The target surface considered here is a patchwork of short helical stretches and loops, where small residues such as glycine and alanine lie among arginines, lysines and a few hydrophobic side chains. It belongs to bacterial membrane-bound lytic murein transglycosylase F.

Target sequence: MNAADRWDSLIQYWAEKVWPGTDWHLIKCQIRQESAFNPEAVSSCGAVGLMQIMPATGQHLGVSREKLFDPETNIKAGIAYLKQQYERFPEIPDCRERLKFALASYNGGRGYLNRAIASARKEDAPWQTWEGVKRHLESDDCSVSGKHPDHRQIIAYVDNIWNDYARLSVPLRERVRAAEQDGVNGP

The starting minibinder, with 69 residues and two helices: MSKFFTEEQVDKEFEAELEEFKNFVKDFEEVYESGGGDGDDELELILESIEEAAEILFFAERERREARR

This is the structural model for those sequences.
Amino acid sequence: MNAADRWDSLIQYWAEKVWPGTDWHLIKCQIRQESAFNPEAVSSCGAVGLMQIMPATGQHLGVSREKLFDPETNIKAGIAYLKQQYERFPEIPDCRERLKFALASYNGGRGYLNRAIASARKEDAPWQTWEGVKRHLESDDCSVSGKHPDHRQIIAYVDNIWNDYARLSVPLRERVRAAEQDGVNGP
Amino acid sequence: MSKFFTEEQVDKEFEAELEEFKNFVKDFEEVYESGGGDGDDELELILESIEEAAEILFFAERERREARR
């Protein structure tokens, strides 16, 4: 079995149980970005496992530090945490944009993202889309301690996951349709 | 050596969680100073975020202290 496909059954099961209606392929793209499917991954900041959960975040979710190395426990907790981030953005009406905001929050922290949204709203800029808000992540208004968030890292995280996810959907759908209808645009 | 976490790793987590907490406090201050936002719900949502951030920060501080034992 391909290492990238090893966790598919767990991802699909827990996506359905924790977050019914969520496409588990998005979670798989997130896991690829977080850990390259390595359940033993530990970041320089101490994030653990397949979905790179910080120990303190894990404890908030009711998961001990040791259990974060368990693939099933980590996937379950990570999906729960992403769903929690998604639920914190009811003001974003498009569900696809709201998922991008949830991913940004998962990676970079909700506080910085909330401040970027506030900056965009104050300027009457588009703030209900990822494209509109991401320009504000570098704003001086996002600084609290004289620190600017690593906005390029947050943007790359979201855009890499979403582009991978979109590729999976489009090529498969078009190939099935083309096979049924004798090709689309020649040659 | 029970969990592969160094003092440096737990300190970095604590610093990140402290920054997150400060960001929410600043959000609250700005909305409050501007007249309370779009009704009471905005301030309440920020306060809920502060509560969550404080709980995570509490666990991060506990991890930091335990790593030094």

All structures here are computed, and every verdict on binding comes from assessing those models, not from experiment. Each round mutates the reference, meaning the best binder so far.

Round 1. What does p.Ser49Gln/p.Phe59Asn do by placing two amides in helix 2?

Prediction: It is expected to impair binding. Neither this variant nor the starting design has a reliable placement on the target, so contacts cannot say why.

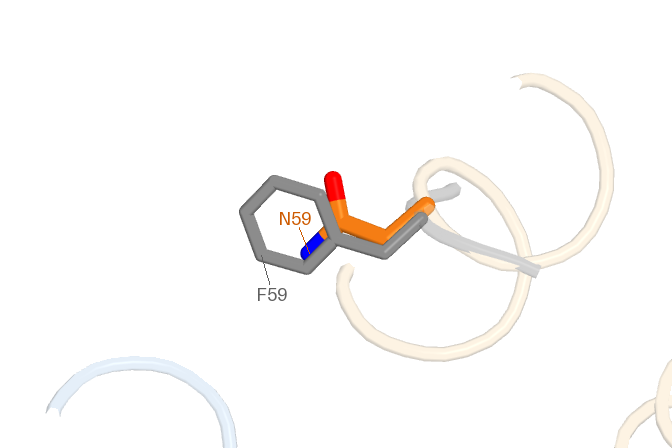
Close-up of p.Phe59Asn with the old binder laid onto the new pose, the old side chain gray and the new orange; target residues, blue elsewhere, are too distant to appear. Throughout, dashed lines are the polar contacts of just the one model drawn; only those that persist from model to model count as bonds in the text.

Round 2. How does p.Gln9Ala/p.Ser49Asp fare, trimming a helix 1 side chain and adding an acid to helix 2?

Prediction: The calculation disfavors it. The binder's position remains uncertain, and neither mutation can be blamed individually.

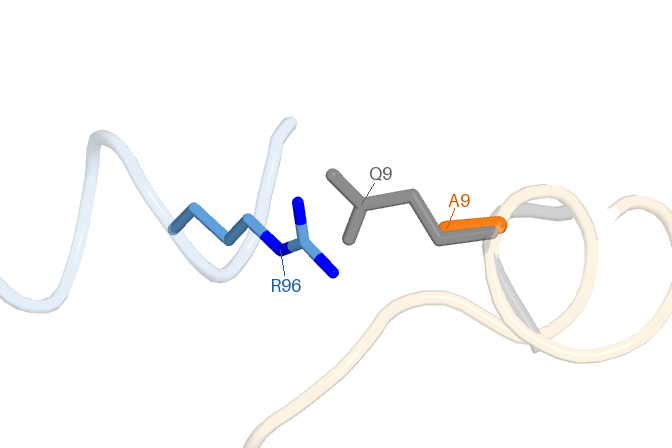
The p.Gln9Ala site and target Arg96, with the old binder laid onto the new pose.

Round 3. What if p.Glu52Ala removes an acid from helix 2?

Prediction: This is predicted to impair binding. The glutamate may be useful, but no trustworthy model yet shows a partner for it.

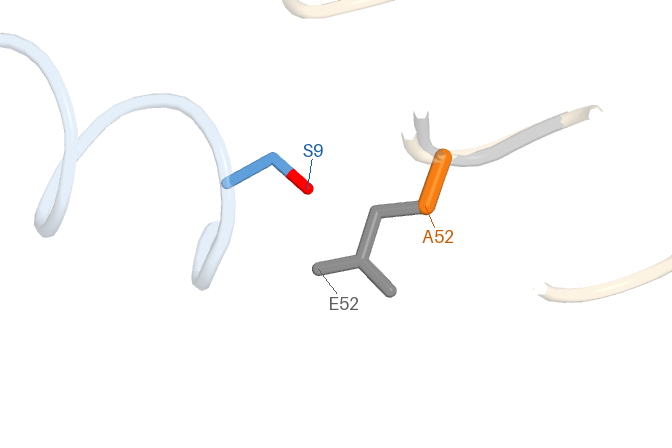
The p.Glu52Ala site and target Ser9, with the old binder superimposed on the new pose.

Round 4. What follows when p.Ile56Ala shrinks a hydrophobic side chain in helix 2?

Prediction: The mutation is disfavored. Without a settled binding mode, lost target contact cannot be distinguished from poorer packing within the binder.

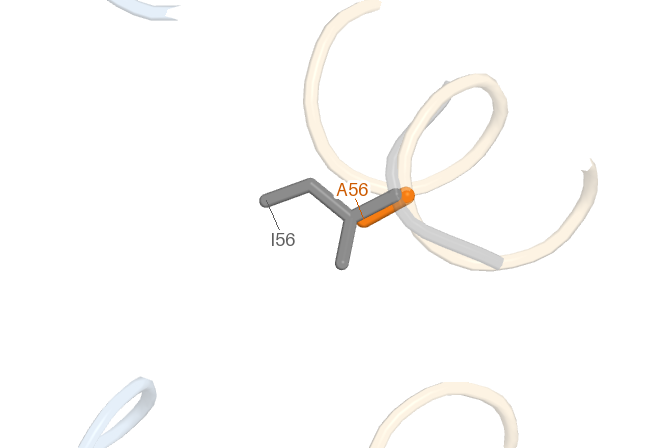
The p.Ile56Ala site, with the old binder overlaid on the new pose and no target residue near enough to draw.

Round 5. How does p.Glu20Asn/p.Lys26Arg/p.Glu52Ser/p.Glu63Lys perform, making both helices less acidic?

Prediction: The set is computed to impair binding. Placement is again too uncertain to supply a reason.

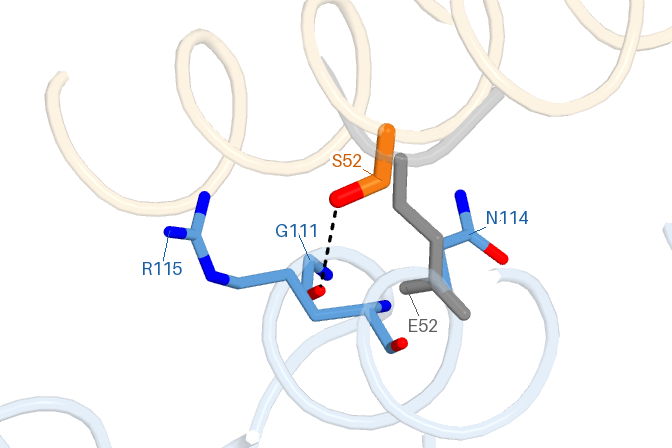
The p.Glu52Ser site with target Gly111, Asn114 and Arg115, the old binder laid onto the new pose.

Round 6. What comes of p.Glu13Met/p.Asp27Trp, which trades two helix 1 acids for hydrophobic residues?

Prediction: The calculation disfavors the pair, with no dependable contacts to interpret. The starting design is still the reference.

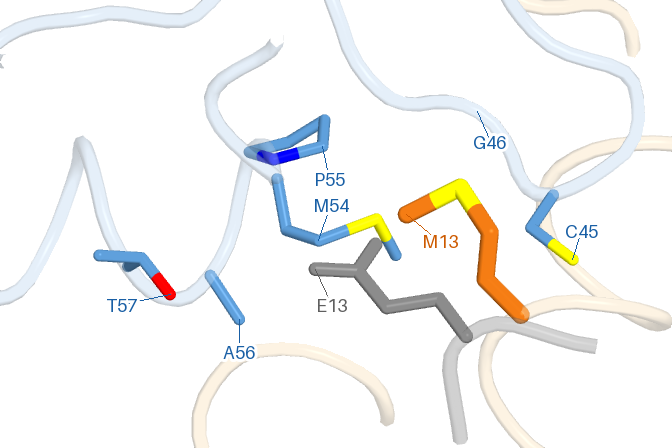
The p.Glu13Met site with target residues including Met54, Pro55 and Ala56.

Round 7. What does p.Phe5Trp/p.Glu19Asp do, enlarging an aromatic ring in the N-terminal loop and shortening a helix 1 acid?

Prediction: It is predicted to improve binding and becomes the reference. The binder now has a credible placement. Its Trp5 rests against target Val48, Pro55 and Arg65 and hydrogen bonds to the backbone of target Gly46, while its Asp19 only grazes target Ser145 and Lys147. Tryptophan offers a broad ring and an NH donor that phenylalanine lacks, a plausible advantage here, although neither mutation was tested alone.

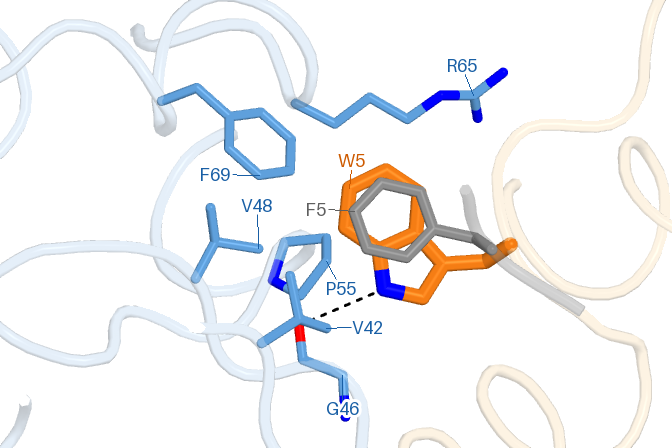
The p.Phe5Trp site with target Val42, Gly46, Val48, Pro55, Arg65 and Phe69.

Round 8. How does p.Glu20Asn/p.Asn23Ile/p.Leu45Asn/p.Ser49Asp fare, with two changes in each helix?

Prediction: The calculation favors it, and all four carry forward. Binder Ser49 had no lasting partner, whereas Asp49 forms a salt bridge with target Arg110. Binder Ile23 lies against target Gly111, Tyr112 and Val144, giving up the asparagine's hydrogen bond to the Val144 backbone. Binder Asn20 loses the glutamate's backbone hydrogen bonds to target Arg110, Gly111 and Tyr112, and Asn45 loses a glancing contact with target Pro90.

Elsewhere, binder Asp19 and Glu52 gain salt bridges to target Lys147 and Arg110 respectively, while binder Glu30 loses one to target Lys122. Better charge pairing may outweigh the losses, but no mutation is isolated. Indeed, p.Ser49Asp was part of a disfavored pair in round 2, on a different background.

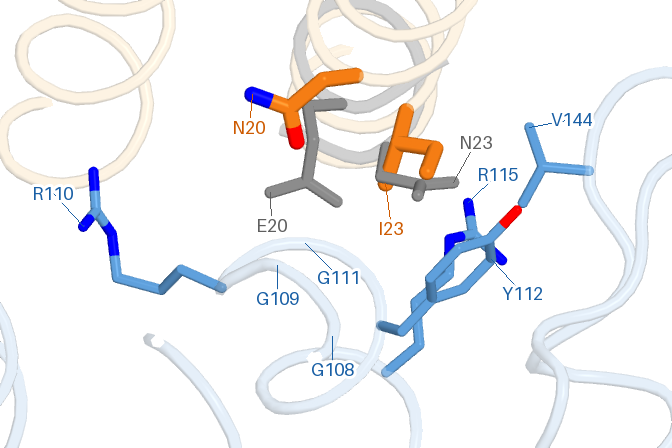
The p.Glu20Asn/p.Asn23Ile sites with target residues including Arg110, Gly111, Tyr112 and Val144.

Round 9. What happens when p.Ile23Ala cuts that helix 1 side chain to a methyl group?

Prediction: Binding is predicted to improve, giving a new reference. Binder Ala23 touches target Gly111 and Arg115, leaving Tyr112 and Val144. Binder Asn20 gains a hydrogen bond to the target's Gly111 backbone, and binder Lys22 now meets target Val144 and hydrogen bonds to Ser145. A small residue probably lets the helix settle against this glycine, bringing neighboring side chains within reach.

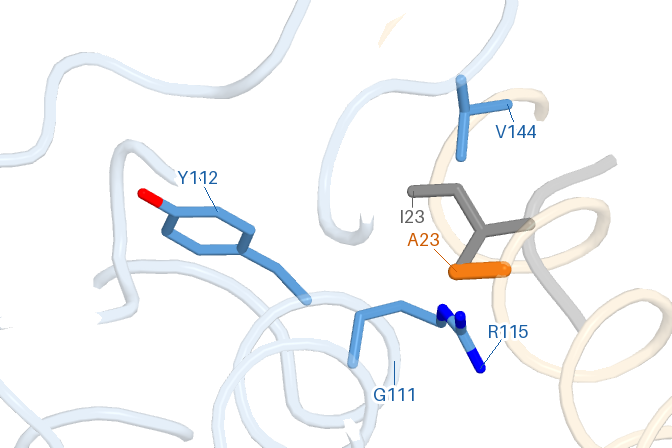
The p.Ile23Ala site with target Gly111, Tyr112, Arg115 and Val144.

Round 10. What is the effect of p.Gln9Val, a compact nonpolar replacement early in helix 1?

Prediction: It is favored by the calculation and kept. Glutamine hydrogen bonded to the backbone of target Ser43 and Ser44; valine retains only the contact with target Cys45. Binder Phe4 gains contact with target Val42, and binder Asp19 with target Val144, although binder Glu66 loses its salt bridge to target Arg65. Closer nonpolar packing may more than repay the lost polar bonds.

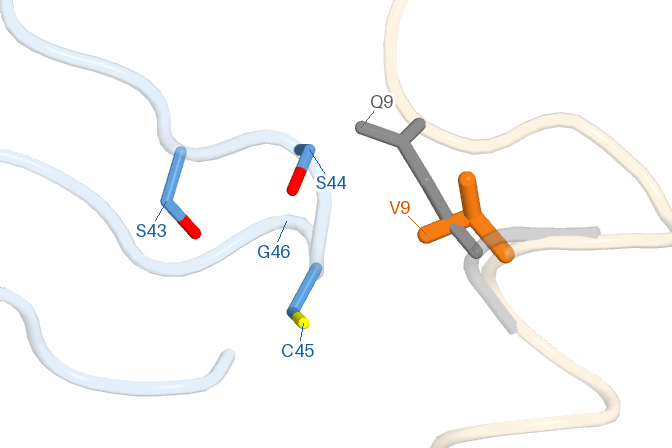
The p.Gln9Val site with target Ser43, Ser44, Cys45 and Gly46.

Round 11. What does p.Glu52Arg/p.Ile56Leu do, reversing a charge and moving a side-chain branch in helix 2?

Prediction: It is predicted to impair binding severely, and the binder can no longer be placed reliably. In the reference, Glu52 pairs with target Arg110, and Ile56 sits against target Ala56 and His60. Repulsion between arginines is a likely cause, though leucine's shape may contribute.

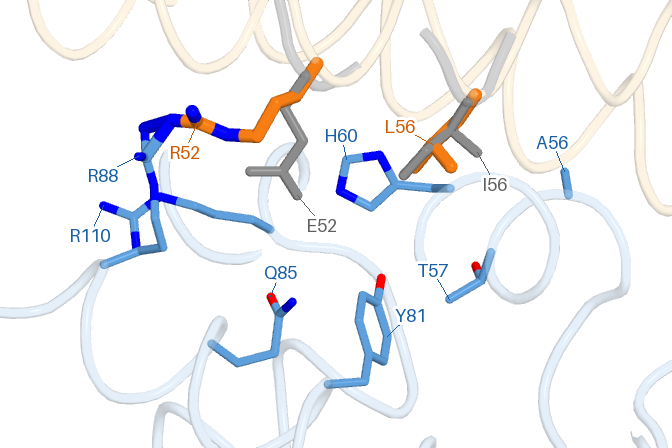
The p.Glu52Arg/p.Ile56Leu sites with target residues including Ala56, His60, Arg88 and Arg110.

Round 12. How does p.Lys22Phe/p.Asp27Glu/p.Glu30Asp/p.Ala60Ile fare, adding hydrophobic bulk to both helices and resizing two helix 1 acids?

Prediction: The calculation strongly disfavors it, and the pose becomes uncertain. In the reference, Lys22 hydrogen bonds to target Ser145, both acids pair with target Arg115, and Ala60 just brushes target Ala56. Disturbed polar contacts or crowding could be responsible, but the effects cannot be separated.

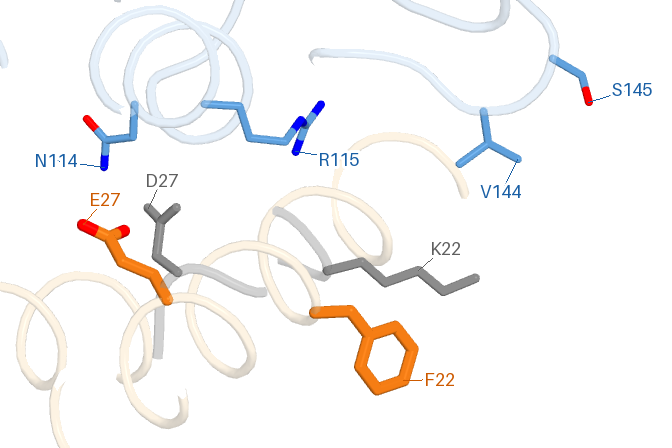
The p.Lys22Phe/p.Asp27Glu sites with target Asn114, Arg115, Val144 and Ser145.

Round 13. What does p.Glu30Asp do by itself?

Prediction: It is expected to impair binding. In the current reference, Glu30 bridges to both Arg115 and Lys122 of the target, despite lying near target Asp141. Aspartate keeps only the Arg115 bridge, suggesting that reach matters as well as charge. Farther away, binder Trp5 loses packing against target Gly46.

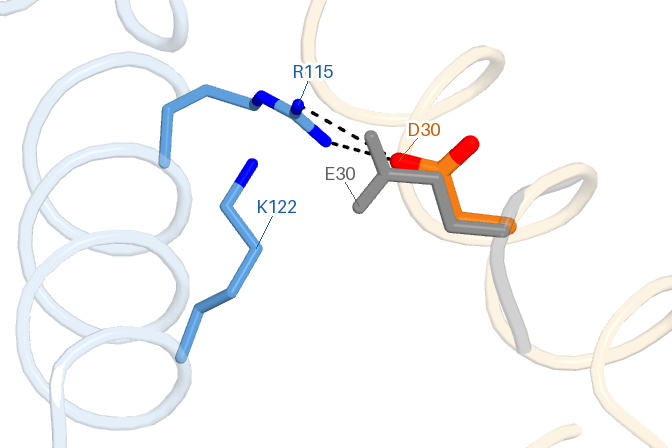
The p.Glu30Asp site with target Arg115 and Lys122.

Round 14. What if p.Glu63Tyr puts an aromatic ring late in helix 2?

Prediction: The mutation is heavily disfavored. Tyrosine preserves the contact with target Pro55 and the hydrogen bond to target Gln59, but merely leans on target Arg65 where glutamate made a salt bridge. Binder Trp5 also loses its hydrogen bond, and binder Val9 and Asp19 lose packing contacts. New contacts from binder Phe4 to target Phe69 and binder Glu13 to target Pro55 apparently cannot compensate.

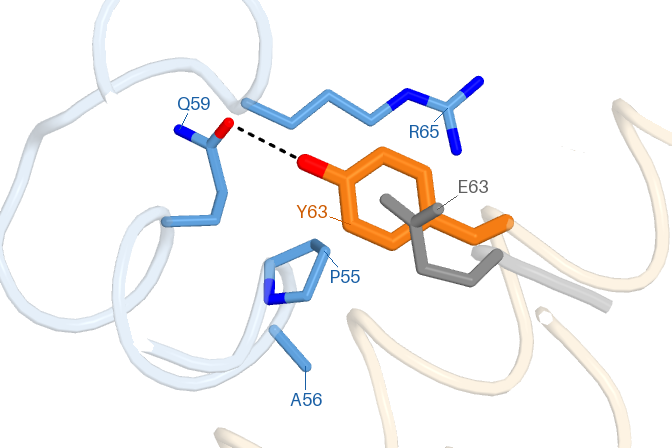
The p.Glu63Tyr site with target Pro55, Ala56, Gln59 and Arg65.

Round 15. What results from p.Asp19Gly/p.Phe24Asn/p.Glu52Asp/p.Ile56Met, spread across both helices?

Prediction: Modelled binding is greatly impaired, so the reference stands. Binder Gly19 forfeits the salt bridge to target Lys147, and Asn24 loses most of the phenylalanine's packing against target Arg110 and Gly111. Binder Asp52 pairs with target Arg88 instead of Arg110, while Met56 keeps the isoleucine's partners and adds target Thr57. Binder Asp49 gains contacts, but its Asn20 and Lys22 lose some. The pattern suggests a loosened helix 1, without singling out one mutation.

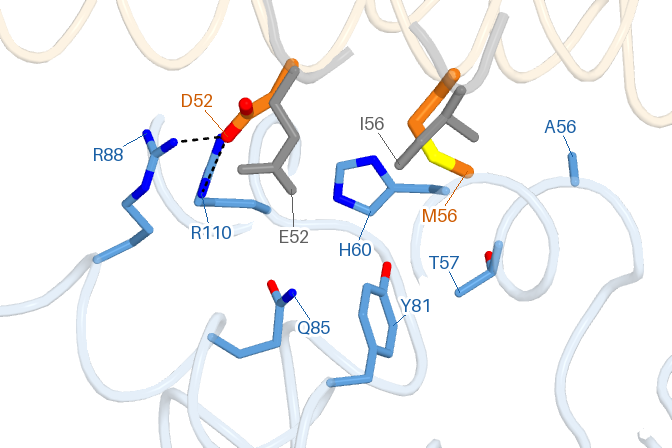
The p.Glu52Asp/p.Ile56Met sites with target residues including Thr57, His60, Arg88 and Arg110.

The best design is the one from round 10, carrying p.Phe5Trp/p.Gln9Val/p.Glu19Asp/p.Glu20Asn/p.Asn23Ala/p.Leu45Asn/p.Ser49Asp. Its interface is confidently modelled, and it is predicted to bind far better than the start.

Final sequence: MSKFWTEEVVDKEFEAELDNFKAFVKDFEEVYESGGGDGDDELENILEDIEEAAEILFFAERERREARR

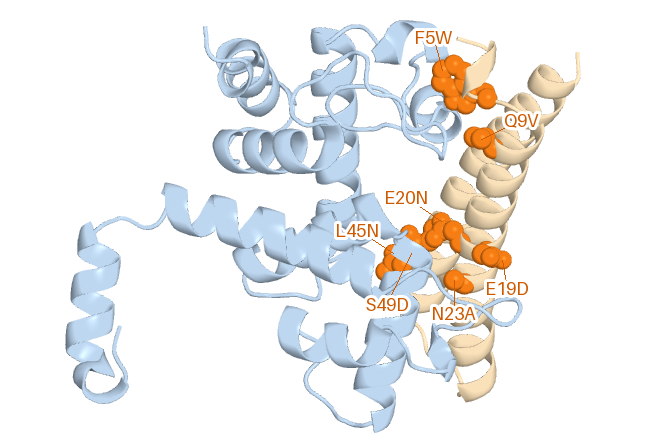
The final complex, with the target pale blue, the binder pale orange and side chains that differ from the start as orange spheres.

The predictions favor a binder with tryptophan at position 5, covering the target's Val48, Pro55 and Phe69 patch while bonding to the Gly46 backbone. They favor compact side chains at close approaches: valine at 9 against target Cys45, and alanine at 23 against target Gly111. Binder Phe24 covers target Arg110 and Gly111, and binder Ile56 and Phe59 cover target Ala56 and His60, though their individual roles are less well tested.

Around this packing, the models favor acids facing the target's basic residues: binder Asp19 toward Lys147, Asp27 and Glu30 toward Arg115, Asp49 and Glu52 toward Arg110, and Glu63 toward Arg65. They argue against shortening binder Glu30, which also reaches target Lys122, against replacing the acids at 52 or 63, and against a bulky residue at 23.